# Side-chain swaps in a nanobody against an FAD-binding FR-type domain-containing protein

Target, an FAD-binding FR-type domain-containing protein: MYQIISKETLAPAIHEYEILAPKVAKKAKAGQFVILRVDENGERIPLTIADYNREAGTITIVFAEAGYSTKKLAKLNAGDAVQDFVGPLGVPSHVERFGKVVMVAGGVGVLRFSPSPGI

Starting nanobody, numbered sequentially along the chain: QVQLQESGGGLVQPGGSLRLSCAASGFTSDKDVLYWVRQAPEKGLEWVSTILEEFGLIYYKDSVKGRFTVSRDNAKNTLYLQMNSLKPEDAAQYYCARQVIDFEDPEVIDYRGQGTQVTVSS

Predicted complex (target, then binder):
């Protein structure tokens, strides 16, 4: 189980979660993503790592409500937990800081990239 | 275990085309994450493309969008990289890679082939 430490709604139907995942945060690099599942009955969704904090052991994700799974995720709050949170996945990039990035299965596009400078 | 073998590299002129192949053998899943990376001499590893088979999603590095296209032959368990309008900066050793995910014991295991050389004459 992976606890949601904080939740911020950045715009209507767009949310930022900080999630406790020390193993992922230890290895995370800019341009990588995670695969998340809310509960044992949920679909897997890929989400870009928007930021990470190695000392706190946290990963920041930003997502838009688009389909069933992201709307289910959006109903959670700080103190709730997600069932699966696997990563880091993908290849680190040398891209500079952009805006925040949302990657969602089922049709909501990437808004902007905001990789952490921690590498 | 998973084994990956790249092929299809060679020498082309600027503006030319090549099609790289990545054949996978061993235990593979559509839940694995696939990607293409490249490395020029004396340079670090550069990301080219990410393929999320489970979700049917493909992402490209900006500098190759519109020139490179990924496709797949499921019957042969082979991933392709079609490279058109090749430039001198595309010259590199190209590797395919696969990240195998164990959701029950949440680990990510990385596999990479030996690579195939792409040379673009000046």

All structures and binding effects described here come from computation, and none from measurement.

## Y35R

What happens if arginine replaces the binder's Y35 in CDR1? Predicted affinity decreases sharply. The tyrosine rests against target V91, whereas the variant cannot be placed reliably on the target. Valine offers a charge nothing to pair with, so this spot probably suits an aromatic ring better. The starting design remains the baseline.

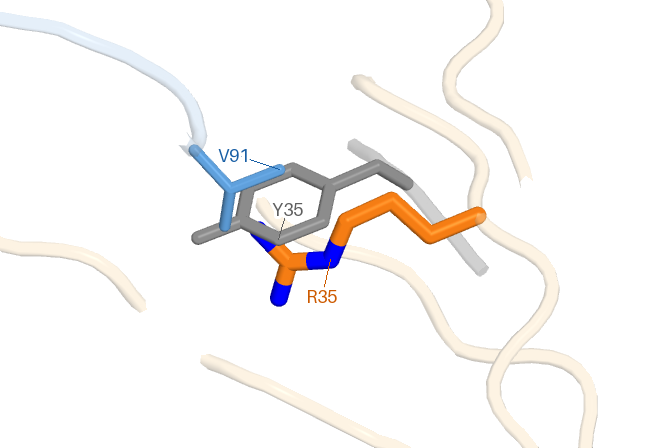
Y35R beside target V91, with the old side chain in gray, the new one in orange and the target in blue. Here and below, any dashes link polar atoms that lie close in one sampled model; the text counts only contacts that most of the models share.

## F103H

Can histidine stand in for the binder's F103 in CDR3? The swap is predicted to diminish binding greatly. Phenylalanine lies against target I35, R44 and V86, and with histidine no dependable binding mode emerges. A smaller, more polar ring likely covers this largely greasy patch poorly, and F103 stays.

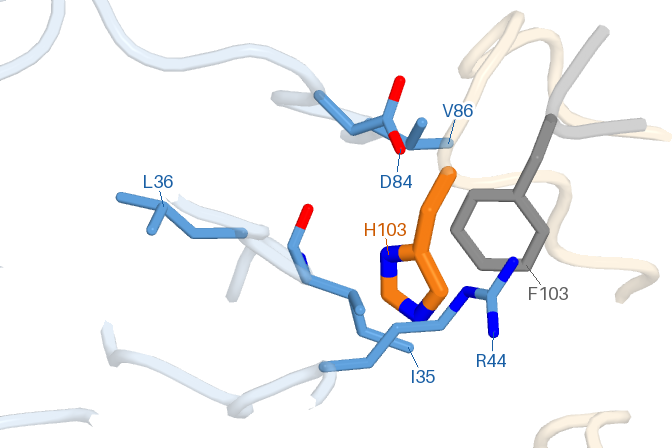
F103H laid onto the baseline's pose, among target I35, R44, D84 and V86.

## P106G

How does the binder respond to glycine in place of P106 in CDR3? The modelled interface improves. Proline only grazes target Y2 and V86; glycine grazes just V86, and the binder shifts. Since this position gains no contact, the benefit may come from a freer backbone letting the loop settle. P106G enters the baseline.

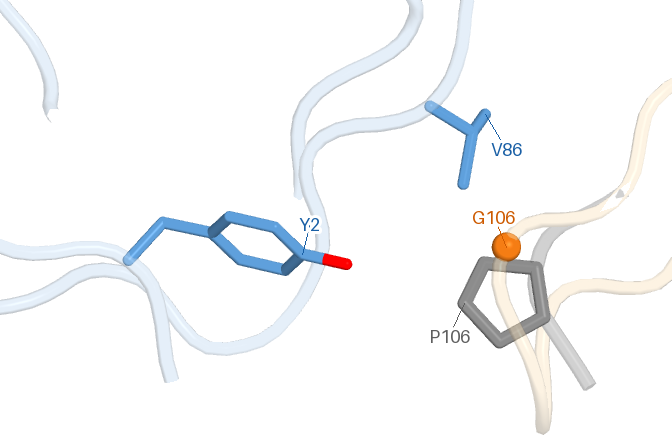
P106G near target Y2 and V86.

## L52M

Does it matter whether binder position 52, in CDR2, holds leucine or methionine? Predicted affinity is essentially unchanged. Both side chains sit against target F33 and P46, although the pose moves. The site seems to accept either similarly sized hydrophobic residue, and the baseline keeps L52.

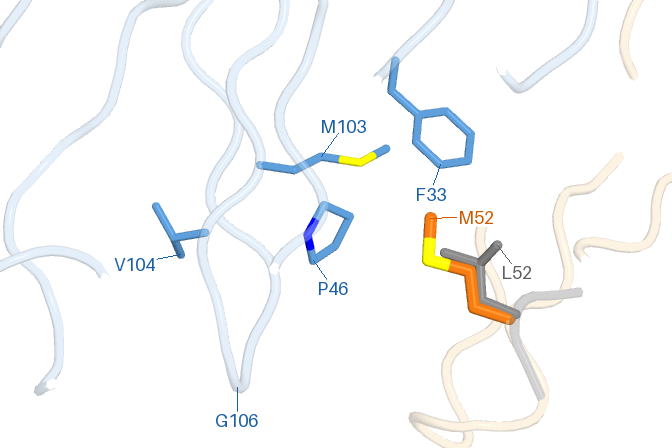
L52M with target F33, P46, M103 and V104.

## K31D+L34E+Q99E

What if the binder takes three acidic residues, at CDR1 positions 31 and 34 and CDR3 position 99? The modelled interaction gets much weaker, and the variant is dropped.

In the baseline, binder K31 sits near the like charge of target R44, and binder L34 has no lasting target contact. Binder Q99 leans on target L89 and hydrogen-bonds to the backbone of target G90. An acid near R44 looks sensible, but the variant has no trustworthy pose in which to check it. Burying charge at 34 or 99 could be costly, though neither swap is isolated.

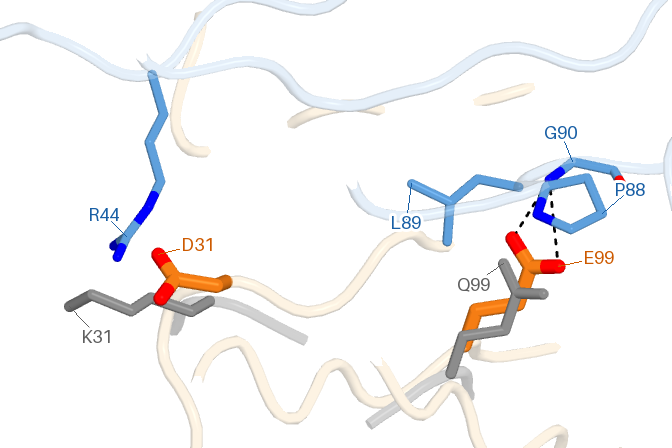
Q99E and K31D with target R44, P88, L89 and G90.

## K31D+Q99E+V108I

Suppose K31D and Q99E come instead with V108I in CDR3: what follows? Predicted affinity again decreases steeply, so the baseline stands. Binder V108 normally touches target G87 and L89, but this variant's placement is uncertain. L34E is evidently not needed for such a loss. Suspicion falls on the shared acidic swaps, without clearing the bulkier isoleucine.

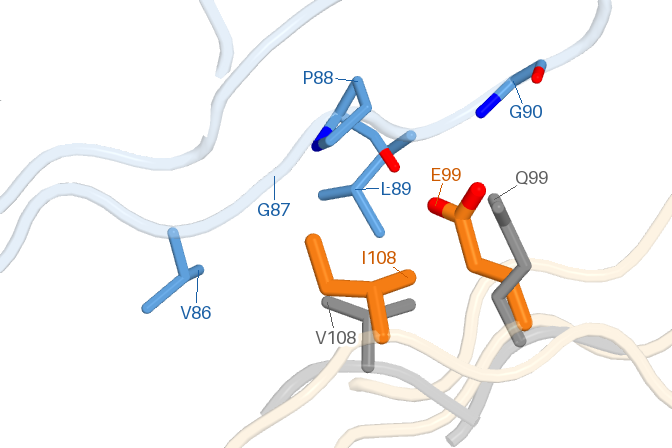
V108I and Q99E laid onto the baseline's pose, along target V86 to G90.

## Y35R with G106 in place

How does Y35R fare now that the binder carries G106? The modelled interface deteriorates severely. Arginine reaches target V91 as tyrosine does, but the binder moves: its E54 loses a salt bridge to target R44, and its F55 leaves target I35. Keeping a local contact apparently does not preserve the wider fit, and Y35 is retained.

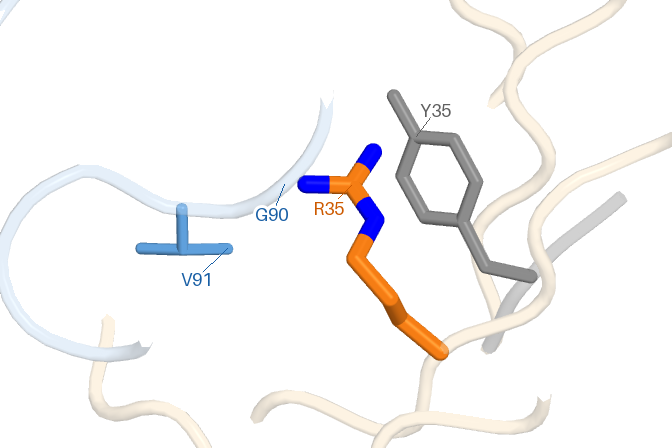
Y35R next to target G90 and V91.

## K31Y+L52M+G106H

What comes of one swap in each binder loop, K31Y, L52M and G106H? The modelled interaction stays about as strong, and the baseline is unchanged.

Binder Y31 lies against target R44, removing a like-charge pairing. Binder H106 hydrogen-bonds to target Y2 and D84 and contacts target Y2 and V86. However, the pose shifts, and binder M52 keeps target F33 but loses P46. Binder I101 also leaves target V86, and the salt bridge from binder E54 to target R44 breaks. Gains and losses plausibly cancel.

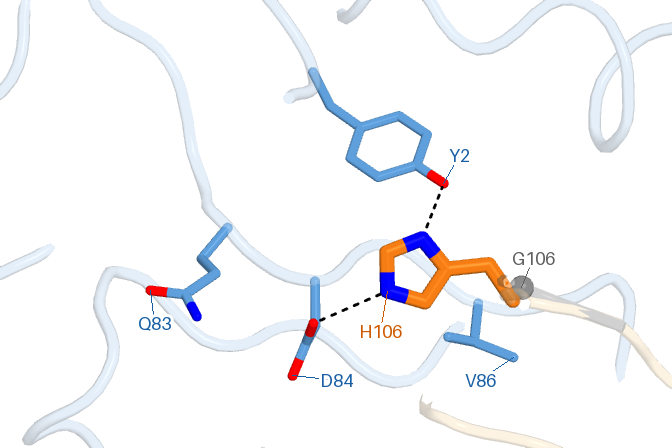
G106H among target Y2, Q83, D84 and V86.

## V33K+F55W+L57F

What do V33K in CDR1 and the larger F55W and L57F in CDR2 do together? They are predicted to diminish binding markedly and are not kept. In the baseline, binder V33 meets target F33 and L89, binder F55 covers target I35, R44 and P46, and binder L57 touches target G106. The variant finds no convincing arrangement. Lysine on a hydrophobic surface is one possible cause, and crowding by the rings is another.

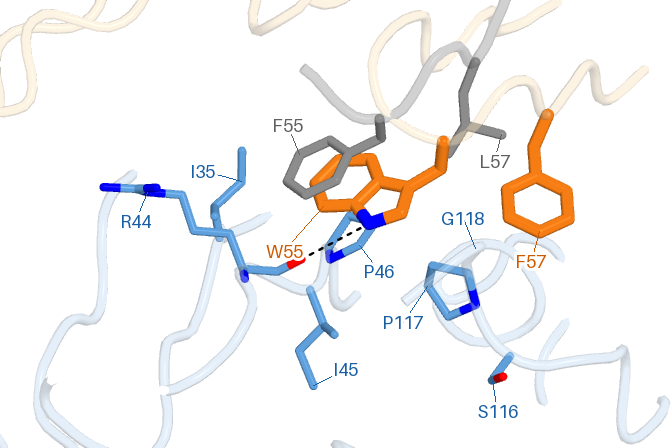
F55W and L57F with target I35, R44 to P46 and S116 to G118.

## V33L+Y59F+Q99L

Does a more hydrophobic binder face, with V33L, Y59F and Q99L, suit the target? Predicted affinity decreases greatly, no reliable complex forms, and the baseline holds. Binder Y59, in CDR2, rests on target A105 and hydrogen-bonds to the backbone of target G106. Phenylalanine lacks its hydroxyl, just as leucine lacks the amide of binder Q99. Lost bonds to the target backbone may be responsible, as may extra bulk at binder position 33.

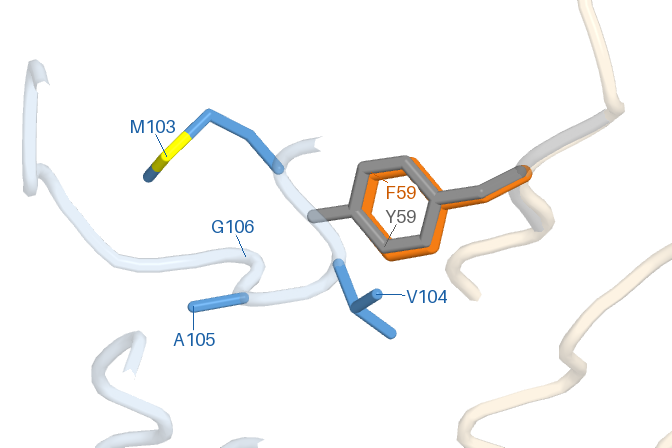
Y59F laid onto the baseline's pose, beside target M103 to G106.

## I101M

What does methionine do in place of the binder's I101 in CDR3? The modelled interface is about as good as before. Methionine keeps isoleucine's contacts with target V86 and L89 and adds target I35. Elsewhere, binder F103 reaches target D84, and binder E107 forms a salt bridge with target K27. The contacts do not explain why these additions bring no gain, and I101 stays.

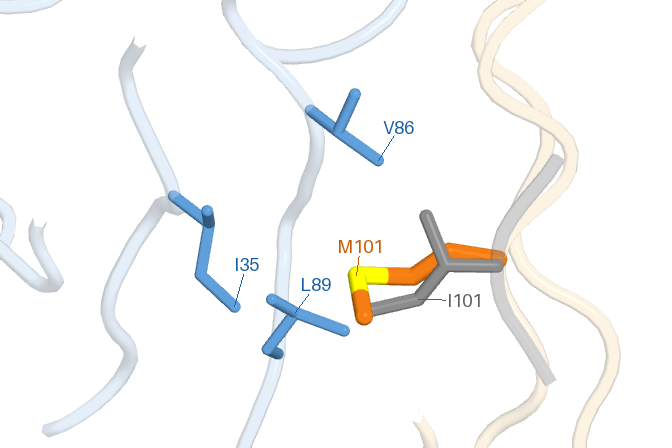
I101M with target I35, V86 and L89.

## L52Y+F55I+Q99L

What if CDR2 gains a ring through L52Y and loses one through F55I, alongside Q99L? The modelled interaction gets far weaker, with no clear docking position, and the variant is set aside. Tyrosine may crowd target F33 and P46, isoleucine may cover target I35 and R44 less well, and leucine's side chain cannot hydrogen-bond to target G90. Their effects cannot be separated.

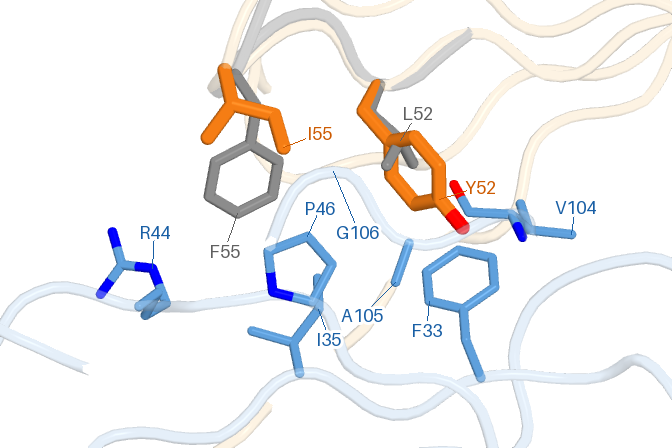
L52Y and F55I laid onto the baseline's pose, near target F33, I35, R44 and P46.

## Y35F+F55G+Q99H

How do Y35F, F55G and Q99H act in combination? The modelled interface deteriorates drastically, the binder's position becomes uncertain, and none is adopted. Phenylalanine keeps a ring for target V91, but glycine removes the side chain covering target I35, R44 and P46. Histidine may also miss the bond to target G90. The lost ring is a plausible culprit, though unproven.

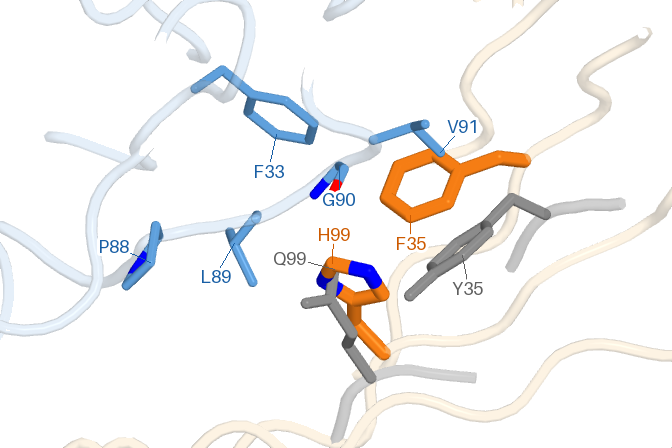
Q99H and Y35F with target F33 and P88 to V91.

## F103R

Can arginine's long side chain serve at binder position 103? Predicted affinity decreases, so phenylalanine remains. The pose shifts, and arginine holds no stable contact where the ring meets target I35, R44 and V86. Repulsion from R44 may contribute, but a need for a hydrophobic side chain would explain both this result and F103H.

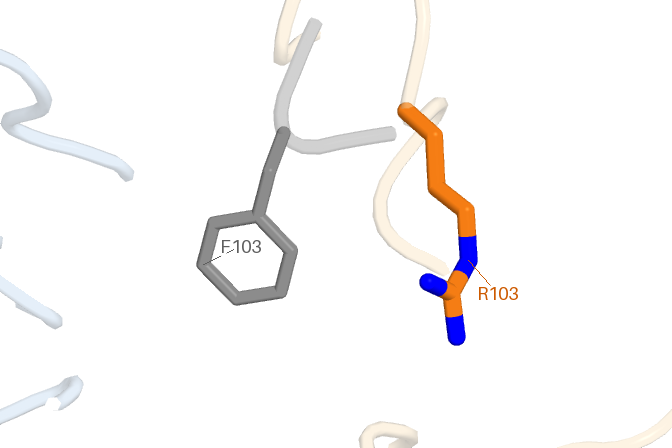
F103R, with the old binder laid onto the new pose and no target residue close enough to draw.

## K31Y

What does K31Y do on its own? It is predicted to boost binding, and it joins the baseline. Tyrosine lies against target R44, probably replacing charge repulsion with a favorable contact between ring and arginine. Binder F103 also gains target D84. Binder E54 loses its salt bridge to R44, so that bridge appears dispensable. The earlier neutral result suggests that L52M, G106H or both offset this benefit.

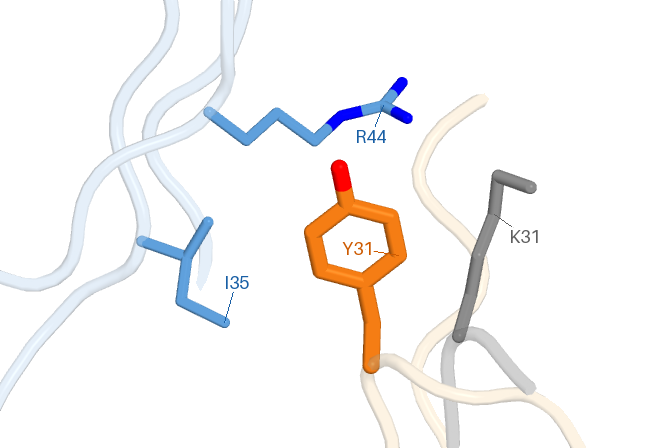
K31Y beside target I35 and R44.

## T50V

Is valine interchangeable with the similarly shaped T50 in the binder's CDR2? The modelled interaction gets weaker, and threonine is kept. Neither residue touches the target consistently, so contacts offer no explanation. The hydroxyl might help support the binder's own structure.

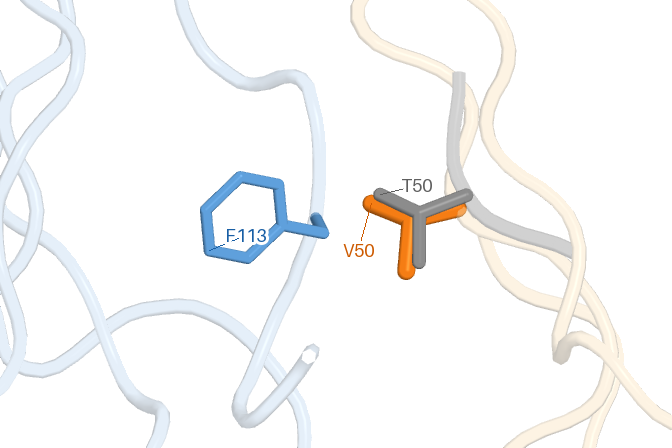
T50V with target F113.

## E53P+V100A+I109T

What follows from E53P in CDR2 together with V100A and I109T in CDR3? Predicted affinity increases, and all three pass into the baseline. None has a persistent target contact before or after. They neighbor the binder's contacting residues L52, Q99, I101 and V108, so they may act through loop shape, but no single swap can take the credit.

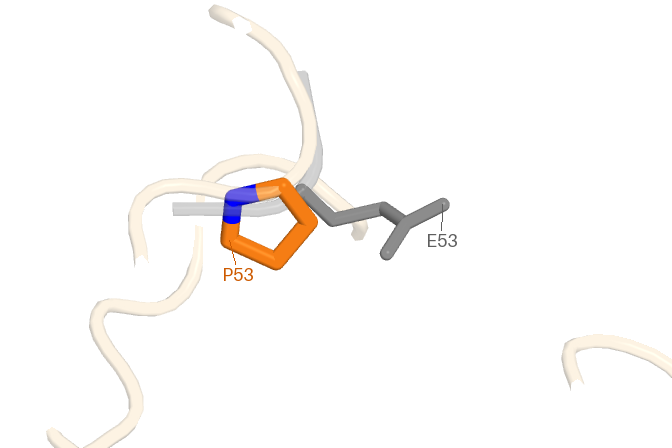
E53P, with no target residue near enough to draw.

## E54G

Does glycine in place of the binder's E54 in CDR2 make a difference? Predicted affinity holds roughly level, although the pose shifts. In this baseline the glutamate has no regular target partner, and glycine gains none, so there is probably little to lose. E54 stays.

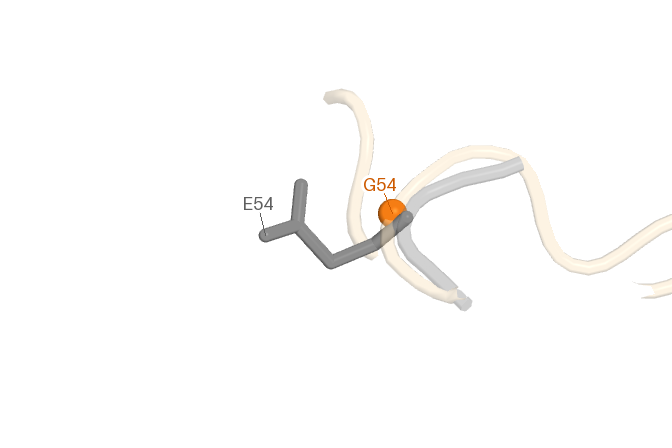
E54G, with no target residue within drawing range.

## What this target wants from a binder

The best design carries K31Y+E53P+V100A+P106G+I109T. Its modelled interface is confidently placed and greatly improved over the start.

Final nanobody: QVQLQESGGGLVQPGGSLRLSCAASGFTSDYDVLYWVRQAPEKGLEWVSTILPEFGLIYYKDSVKGRFTVSRDNAKNTLYLQMNSLKPEDAAQYYCARQAIDFEDGEVTDYRGQGTQVTVSS

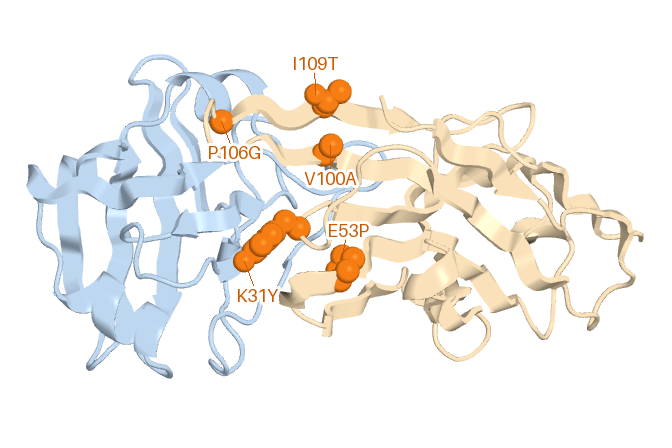
The final complex, with the target pale blue, the binder pale orange and side chains that differ from the start as orange spheres.

The predictions favor a largely hydrophobic binding face. Binder V33, I101 and V108 gather around target L89, and binder L52 covers target F33 and P46. Methionine is tolerated at 52 or 101 without benefit. Aromatic rings cover much of the rest: binder Y35 and framework W47 meet target V91, while binder F55 and F103 share target I35 and R44. At binder position 31, facing R44, tyrosine is favored over lysine.

Among polar contacts, binder Q99 bonds to the backbone of target G90, and binder E107 pairs with target K23 in the final model. Every variant replacing Q99 is predicted to bind far more weakly, although each carries other swaps, so glutamine is the cautious choice. Away from the main contacts, the models favor G106, T50 and the combination of P53, A100 and T109 in the binder.

The predictions argue against arginine at binder position 35 and against histidine or arginine at 103. Less certainly, they discourage changing the binder's V33 or F55, or removing groups that hydrogen-bond to the target backbone.